The target is an MmcQ/YjbR family DNA-binding protein from Gammaproteobacteria.

Target sequence: MAFPEAVEGLQWGQPVCKAGKKGFCTMYADETLTLSFWAGPERQVTLTFDKRYFIPRYTGHNGWISLNVDERLNWDEVRSLAEASYRHFALKRMLKALDA

Starting minibinder sequence: SEEVRRIYEENYREPIREALRAIRRVRRRAGDDPELRRRVAEAAEQIKESVRASAERELARLGVSLEEAVRRLEREGPGEEASFFFGLLPPGAQ

Predicted complex (target, then binder):
């Protein structure tokens, strides 16, 4: 799925996807791939019921969630998380284009 | 100072209150399921550490520790119940 006006950049030396000036997804690849999204204050908690999810150290209080990616991951779930995070940060015109 | 107070309010007090409200809502939905309640408690600890780390980082820019800011402004803290939930006060403290 293409997110209107989304751009890749760097934040704190890590790849980030931005909706306008706001990052909605970050990536960190070390021994494993970790993706982070804004999920909101309640969803971030319920997501941790799955052990692959954890609360990030510096952004967790802002409703962010981190996910360790492995071969069992449901990529539809990742896409859903990315879209929800994008919608949270996107400008009104970007949402209009997405829903067109 | 006004800056220390602003950071305390925005990066410590308000985030704790918001986190507590969200945790309580999810805990109610978990009902009596002991595994789900354990997972909620674990998430609450992770969120608490995030608040601490963030507030400490912001206050450090002003040369103030979180401990000192809490001590100065404790009377305006997140409330006794929230402080107990996040481990800021022992049970039954007044």
């Amino acid at each position: 799925m293409a997110f209107p006006e989304a751009v890749e950049g760097l934040q704190w030396g890590q790849p980030v996807c931005k909706a306008g000036k706001k990052g909605f997804c970050t990536m960190y690849a070390d021994e494993t791939l970790t993706l982070s999204f804004w999920a909101g204050p309640e969803r971030q908690v319920t997501l941790t019921f799955d052990k692959r999810y954890f609360i990030p150290r510096y952004t967790g209080h802002n409703g962010w969630i981190s996910l360790n990616v492995d071969e069992r991951l449901n990529w539809d779930e990742v896409r859903s998380l990315a879209e929800a995070s994008y919608r949270h940060f996107a400008l009104k015109r970007m949402l209009k284009a997405l829903d067109a | 100072s006004e800056e220390v107070r602003r950071i305390y309010e925005e990066n410590y007090r308000e985030p704790i209150r918001e986190a507590l409200r969200a945790i309580r809502r999810v805990r109610r939905r978990a009902g009596d399921d002991p595994e789900l309640r354990r997972r909620v408690a674990e998430a609450a600890e992770q969120i608490k550490e995030s608040v601490r780390a963030s507030a400490e980082r912001e206050l450090a820019r002003l040369g103030v520790s979180l401990e000192e800011a809490v001590r100065r402004l404790e009377r305006e803290g997140p409330g006794e119940e929230a402080s107990f939930f996040f481990g800021l006060l022992p049970p039954g403290a007044q």

Every structure and binding outcome here is computed, not measured.

## Design 1

It seems from the predictions that A43L, A53E and R57D, placed in the starting binder, are unfavorable to binding. All lie in helix 2. L43 adds target I55 to its contact with V45, and E53 gains a salt bridge to target R57. But D57 gives up the arginine's packing on target Y58, and binder R29 and Q46 lose polar contacts. Those losses may outweigh the gains, so we keep the start as the running best.

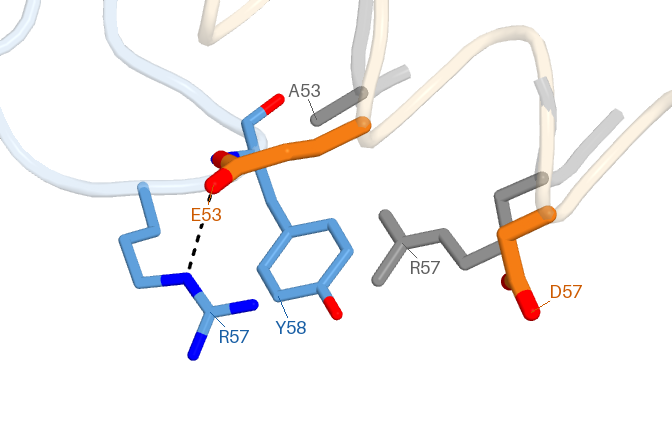
A53E and R57D near target R57 and Y58, with old side chains gray, new ones orange and target residues blue. Only one of the repeated predictions is pictured each time, with dashes for its possible hydrogen bonds; some don't hold up in repeat predictions, and the text doesn't count them.

## Design 2

Now E18L, S50K and A53V: this binder is predicted to hold the target far more loosely. No reliable pose emerges, so we have only the old contacts to go on. E18 has no steady partner, A53 rests on target R57 and Y58, and S50, in helix 2, hydrogen-bonds into the target loop from R57 to H61. A long lysine plausibly cannot fit where that serine sits.

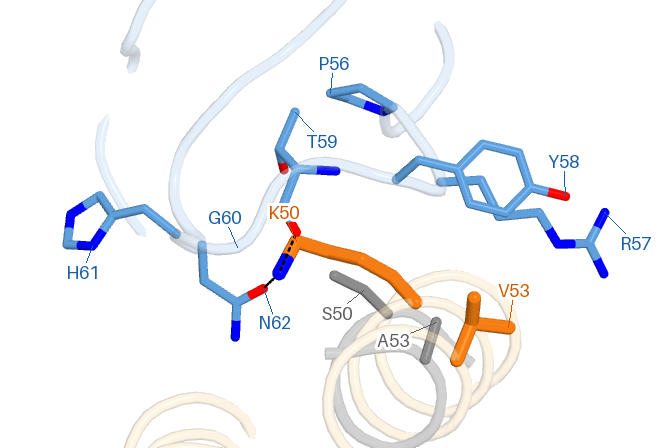
S50K and A53V beside the target stretch from P56 to N62.

## Design 3

With E49R and G87A in place, the modelled binder falls far short of the running best, again without a trustworthy pose. Binder E49 normally forms a salt bridge with target R57, so reversing its charge could turn attraction into repulsion. G87, in helix 4, has no steady contact, though an effect on the fold remains possible.

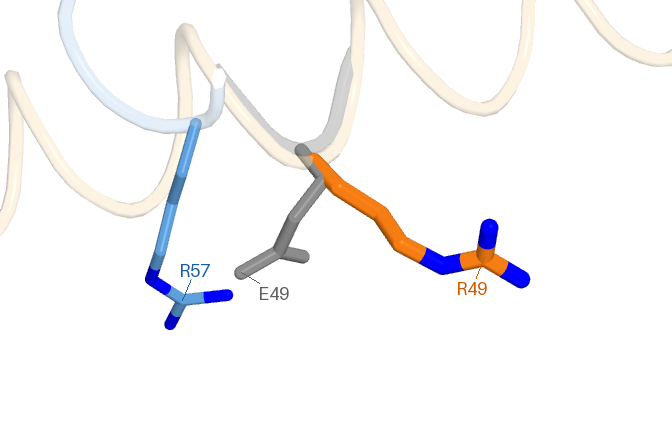
E49R near target R57, with the variant laid onto the earlier design's pose.

## Design 4

As a result of S54A and R57F, predicted affinity is gained. In helix 2, S54 only grazes target Y58 and H61, whereas A54 settles against Y58; a methyl group may suit that ring better than a hydroxyl. F57 actually touches Y58 less than the arginine does. Elsewhere, binder Y12 meets target H61, and binder E42 pairs with target K51. We cannot divide the credit, and both replacements enter the running best.

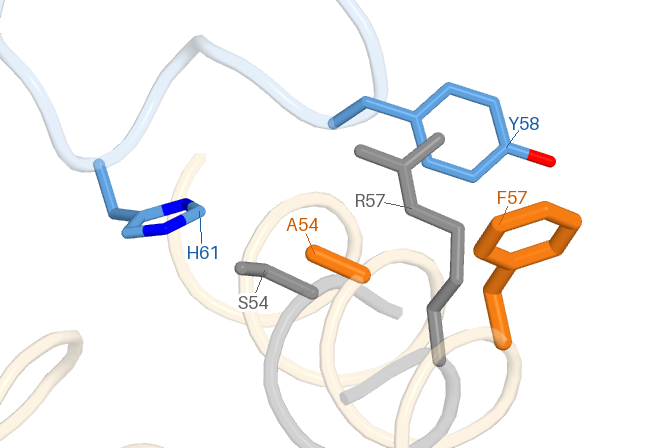
S54A and R57F with target Y58 and H61.

## Design 5

In our computational screen, L36M, R39Y and Q46R are predicted to leave binding about unchanged. These helix 2 positions keep their packing: M36 and Y39 on target F49, R46 on target I55. Two hydrogen bonds to the target backbone go, as does binder E49's salt bridge, but Y39 removes a positive charge beside target K51. The effects may cancel, and the running best stays.

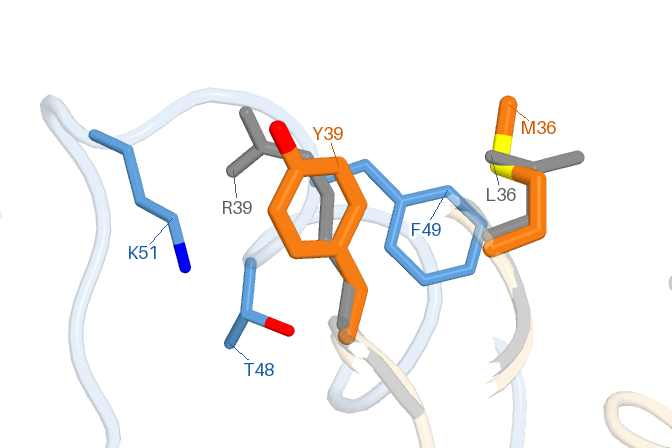
R39Y and L36M with target T48, F49 and K51.

## Design 6

It seems that E18K, R25D and A53V, placed in the running best, are inconsequential for predicted binding. In helix 1, K18 leans more fully on target P41, while D25 abandons the salt bridge to target E42. V53 keeps target Y58 but lets go of R57. The bridge looks dispensable here, and the tolerance for valine points suspicion in design 2 toward S50K.

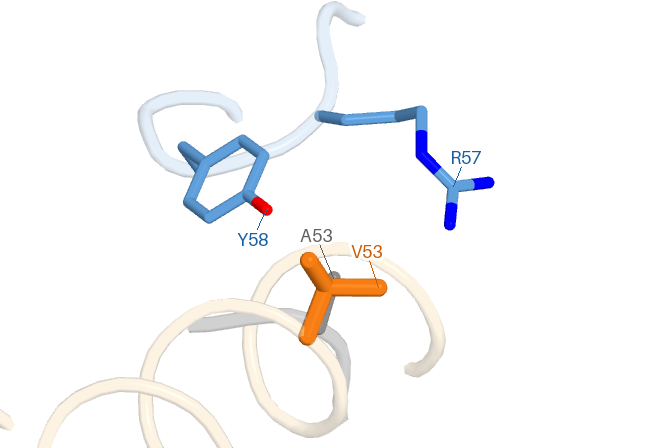
A53V beside target R57 and Y58.

## Design 7

As for A22L and R29K, this binder is expected to bind much more loosely, and the prediction cannot place it with confidence. In helix 1, A22 sits against target P41 and E42, and R29 pairs with that same glutamate. Lysine preserves the charge, so crowding by leucine is the likelier cause.

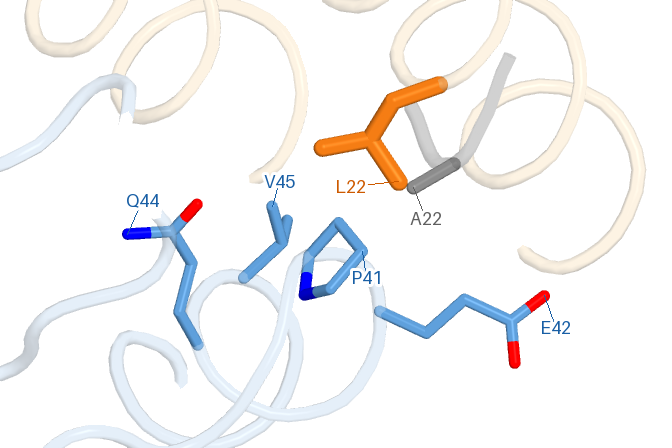
A22L with target P41, E42, Q44 and V45.

## Design 8

With A22S, E42R and I47L in place, the binder appears in the model to underperform the running best. S22 keeps target P41 and E42 and even adds hydrogen bonds to their backbone. In helix 2, however, R42 forfeits the salt bridge to target K51, and L47 holds target I55 but loses H61. Leucine branches farther from the backbone than isoleucine and may fill this space less well.

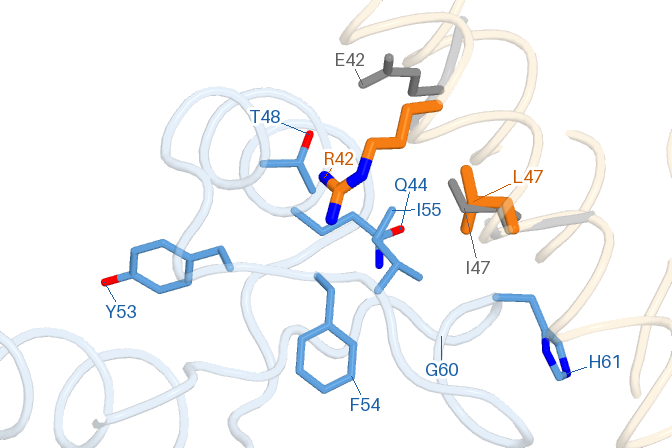
I47L and E42R near target residues including T48, F54, I55 and H61.

## Design 9

As a result of R25L, I47F and A53T, a great deal of predicted affinity is lost. L25 cannot pair with target E42, and T53 retains only Y58, but design 6 tolerates similar losses. That draws attention to F47, which leaves target I55 and lies against G60 and H61. The ring may be too bulky for the isoleucine's place.

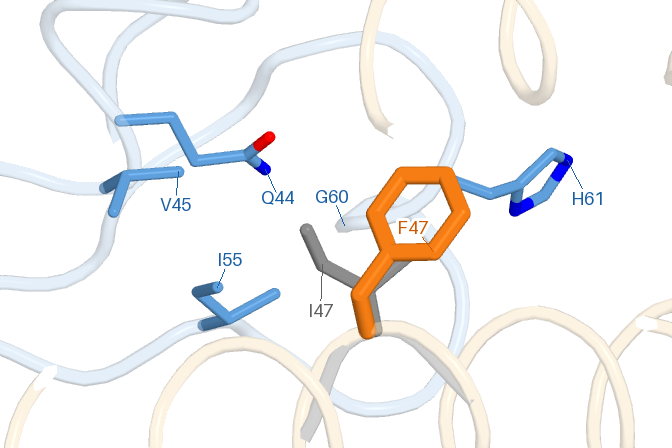
I47F among target Q44, V45, I55, G60 and H61.

## Design 10

Our screen predicts that Y12F, E45R and S50A greatly weaken binding. F12 still rests on target H61, and binder position 45 has no steady contact before or after. A50 keeps its packing on target R57 and G60 but, lacking a hydroxyl, loses the serine's hydrogen bonds to H61 and the backbone from Y58 to H61. That network is the likeliest explanation.

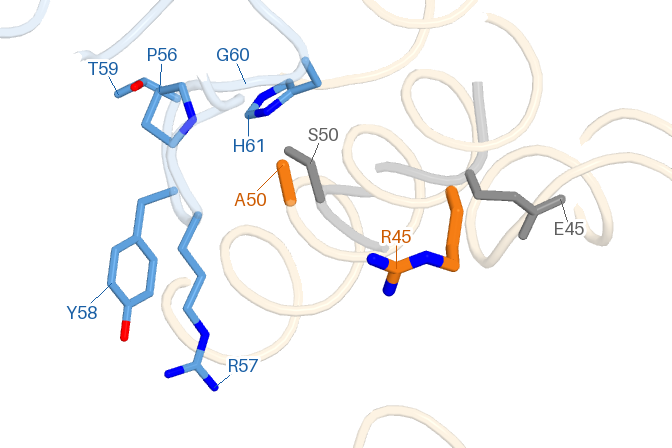
S50A and E45R by the target loop from P56 to H61.

## Design 11

It seems that V40I, V51A and G79E, placed in the running best, are favorable to predicted binding. In helix 2, I40 is one carbon larger than valine and reaches target V45 as well as F49, plausibly filling a hydrophobic gap. The smaller A51 still touches target H61, and E79, in helix 4, has no steady partner. Binder I47 also gains target Q44. None is tested alone, and all three join the running best.

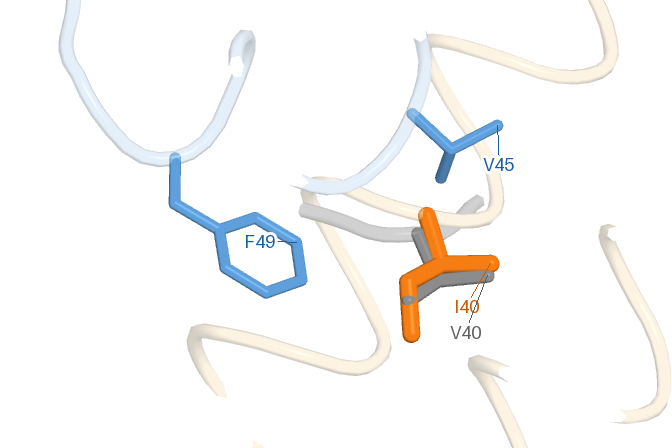
V40I with target V45 and F49.

## Design 12

Turning to E3A, Y12F and E18Q, this binder is predicted to bind much like the running best, which we retain. All three lie in helix 1. Position 3 stays clear of the target, Q18 merely brushes target P41 as the glutamate does, and F12 keeps target H61. The tyrosine hydroxyl seems unnecessary, which strengthens the case against S50A in design 10.

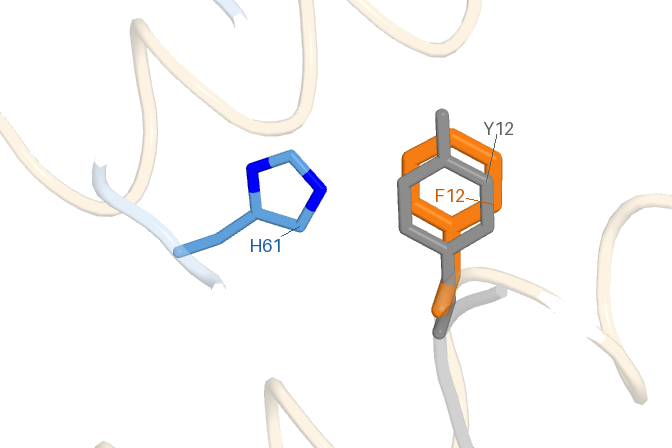
Y12F beside target H61.

## Design 13

With I40T and A53G in place, the binder is computed to trail the running best. The smaller, polar T40 keeps target F49 but loses V45. G53 gives up target R57 and scarcely reaches Y58. Both remove nonpolar surface, and glycine may also loosen helix 2, so either could be responsible.

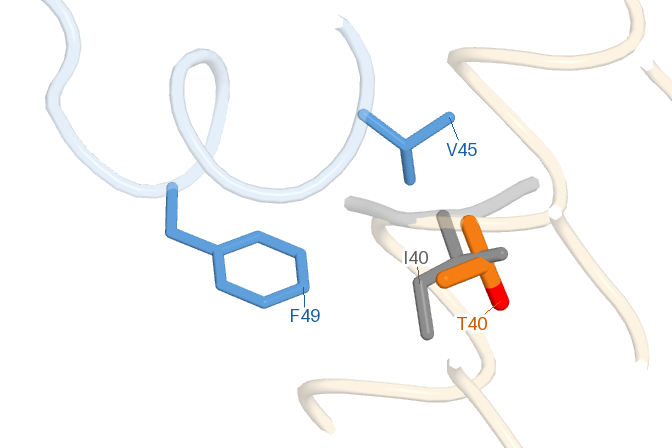
I40T with target V45 and F49.

## Design 14

As a result of P15I, R39Y and A51G, predicted affinity falls. I15, in helix 1, improves on proline's faint contact with target H61 and N62. Y39 keeps target F49 but drops the hydrogen bond to the T48 backbone, and G51 nearly loses H61. Since design 5 tolerates Y39, the missing methyl at 51 is a suspect, as is the accompanying rearrangement of binder S50's hydrogen bonds.

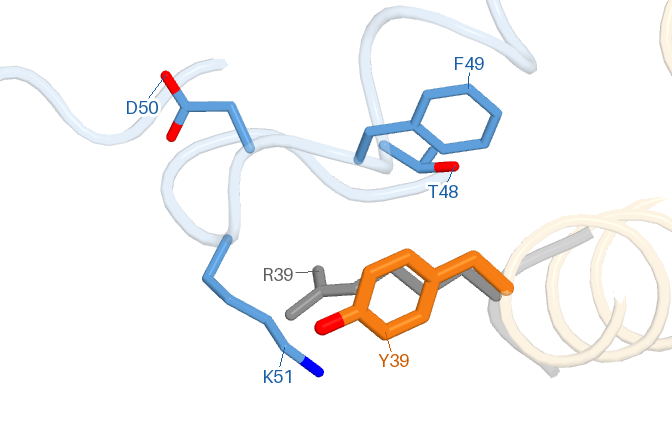
R39Y beside target T48, F49, D50 and K51.

## Design 15

In our screen, I47Q and A54F are predicted to weaken binding. Q47 trades packing on target Q44, I55 and H61 for a hydrogen bond to Q44. F54 extends beyond target Y58 to W12 and H61. A polar group probably serves poorly in the isoleucine's hydrophobic seat, though the larger ring at 54 could also impose strain.

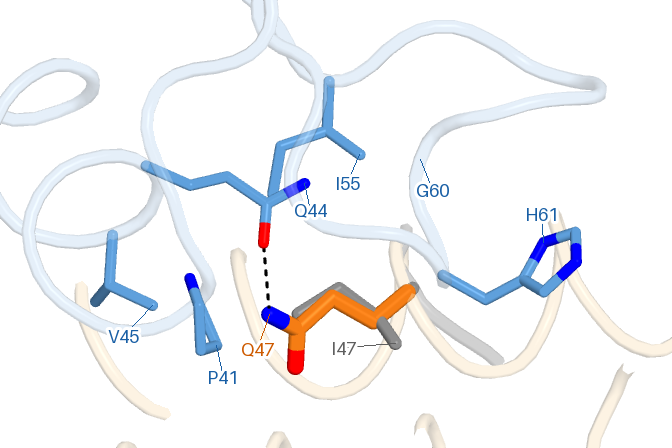
I47Q among target residues including Q44, I55 and H61.

## Design 16

It seems that N11V, L36A and S50Q, placed in the running best, are unfavorable to modelled binding. V11, in helix 1, remains marginal near target H61, and A36 still touches target F49. Q50 packs along the target loop but hydrogen-bonds only to the Y58 backbone. Being polar is apparently not enough; serine's short reach seems to matter too.

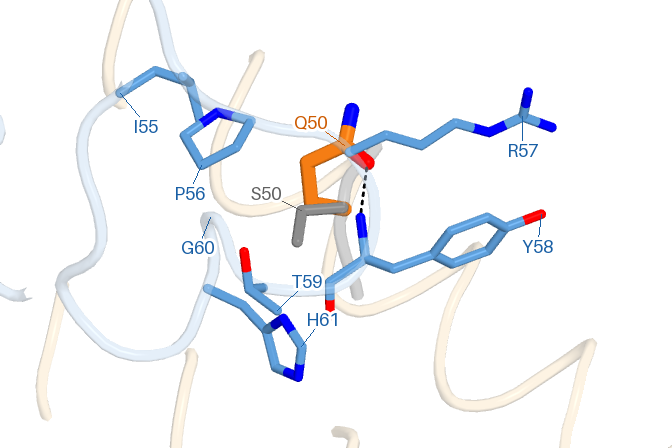
S50Q along the target stretch from I55 to H61.

## Design 17

With regard to A22I and I40F, the binder is predicted to bind far more loosely. Both keep their target partners, P41 and E42 for I22, and V45 and F49 for F40. Yet binder V26 loses target V45 and T46, and binder I47 loses Q44. The extra bulk may wedge neighboring residues away from the target helix.

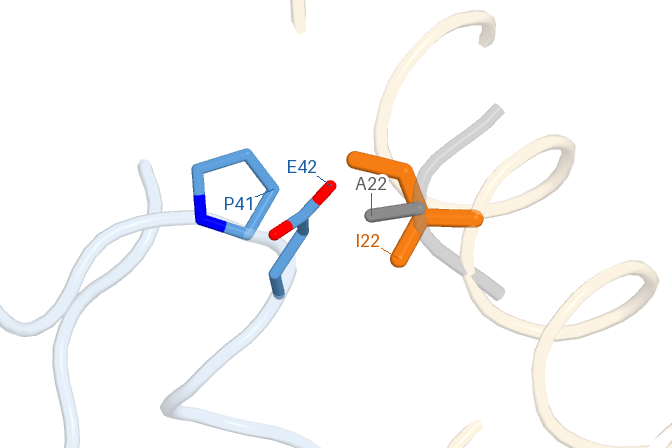
A22I against target P41 and E42.

## Design 18

With R39K and Q46E in place, the binder appears in the model to match the running best, so neither is kept. K39 stays on target F49 and moves its backbone hydrogen bond from T48 to F49. E46 still packs on target I55 but, with no amide to donate, loses the bond to its backbone. As in design 5, that bond seems expendable.

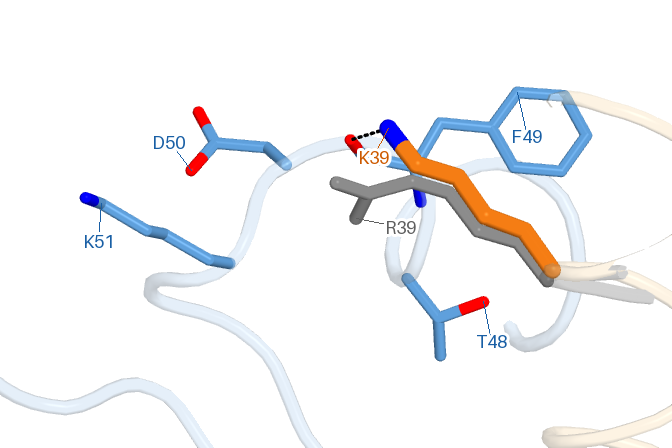
R39K beside target T48, F49, D50 and K51.

## Design 19

As a result of Y12I, E18T and R29E, predicted affinity is neither clearly gained nor lost. In helix 1, I12 lets go of target H61, T18 settles on target P41, and E29 loses the salt bridge to target E42. Binder P15 and R25 gain packing, which may compensate. Even a charge reversal is tolerated at 29, supporting A22L as the trouble in design 7.

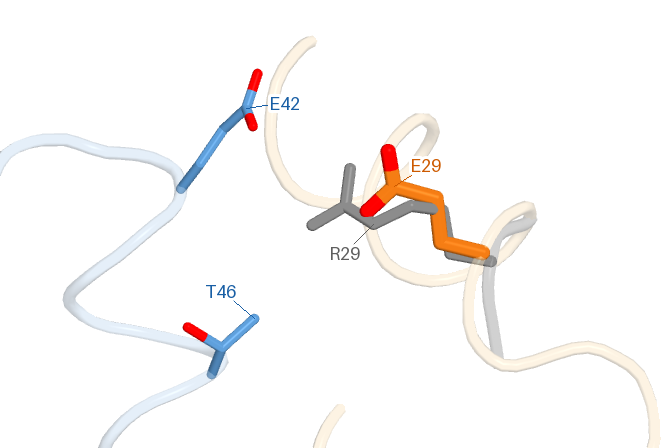
R29E near target E42 and T46.

## The overall best

Design 11 is the overall best, predicted to bind far better than the start. It carries V40I, V51A, S54A, R57F and G79E.

Final sequence: SEEVRRIYEENYREPIREALRAIRRVRRRAGDDPELRRRIAEAAEQIKESARAAAEFELARLGVSLEEAVRRLEREGPEEEASFFFGLLPPGAQ

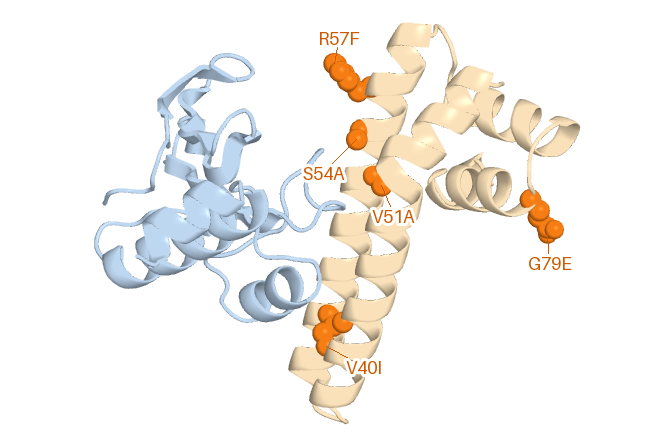
The final complex, with the target pale blue, the binder pale orange and side chains that differ from the start as orange spheres.

## What this target wants

Because replacements come in groups, these preferences are inferences. The predictions favor a close fit along binder helix 2. Serine at 50 hydrogen-bonds into the target's Y58 to H61 loop, and every design with lysine, alanine or glutamine there fares worse. They favor isoleucine at 40, against target V45 and F49, over threonine or phenylalanine, and isoleucine at 47, against target Q44, I55 and H61, over leucine, phenylalanine or glutamine.

They also favor alanine at binder 51, 53 and 54, against target H61, R57 and Y58, although valine is tolerated at 53. Binder F57 ends up on target W12. In helix 1, the favored arrangement is a small A22 against target P41 and E42, with V26 on the target helix.

The computed interface is more forgiving at binder 12, 18, 39 and 46, and can spare either salt bridge from binder 25 or 29. The predictions argue against bulk at 22, glycine at 51 or 53, and a positive charge at 49 facing target R57.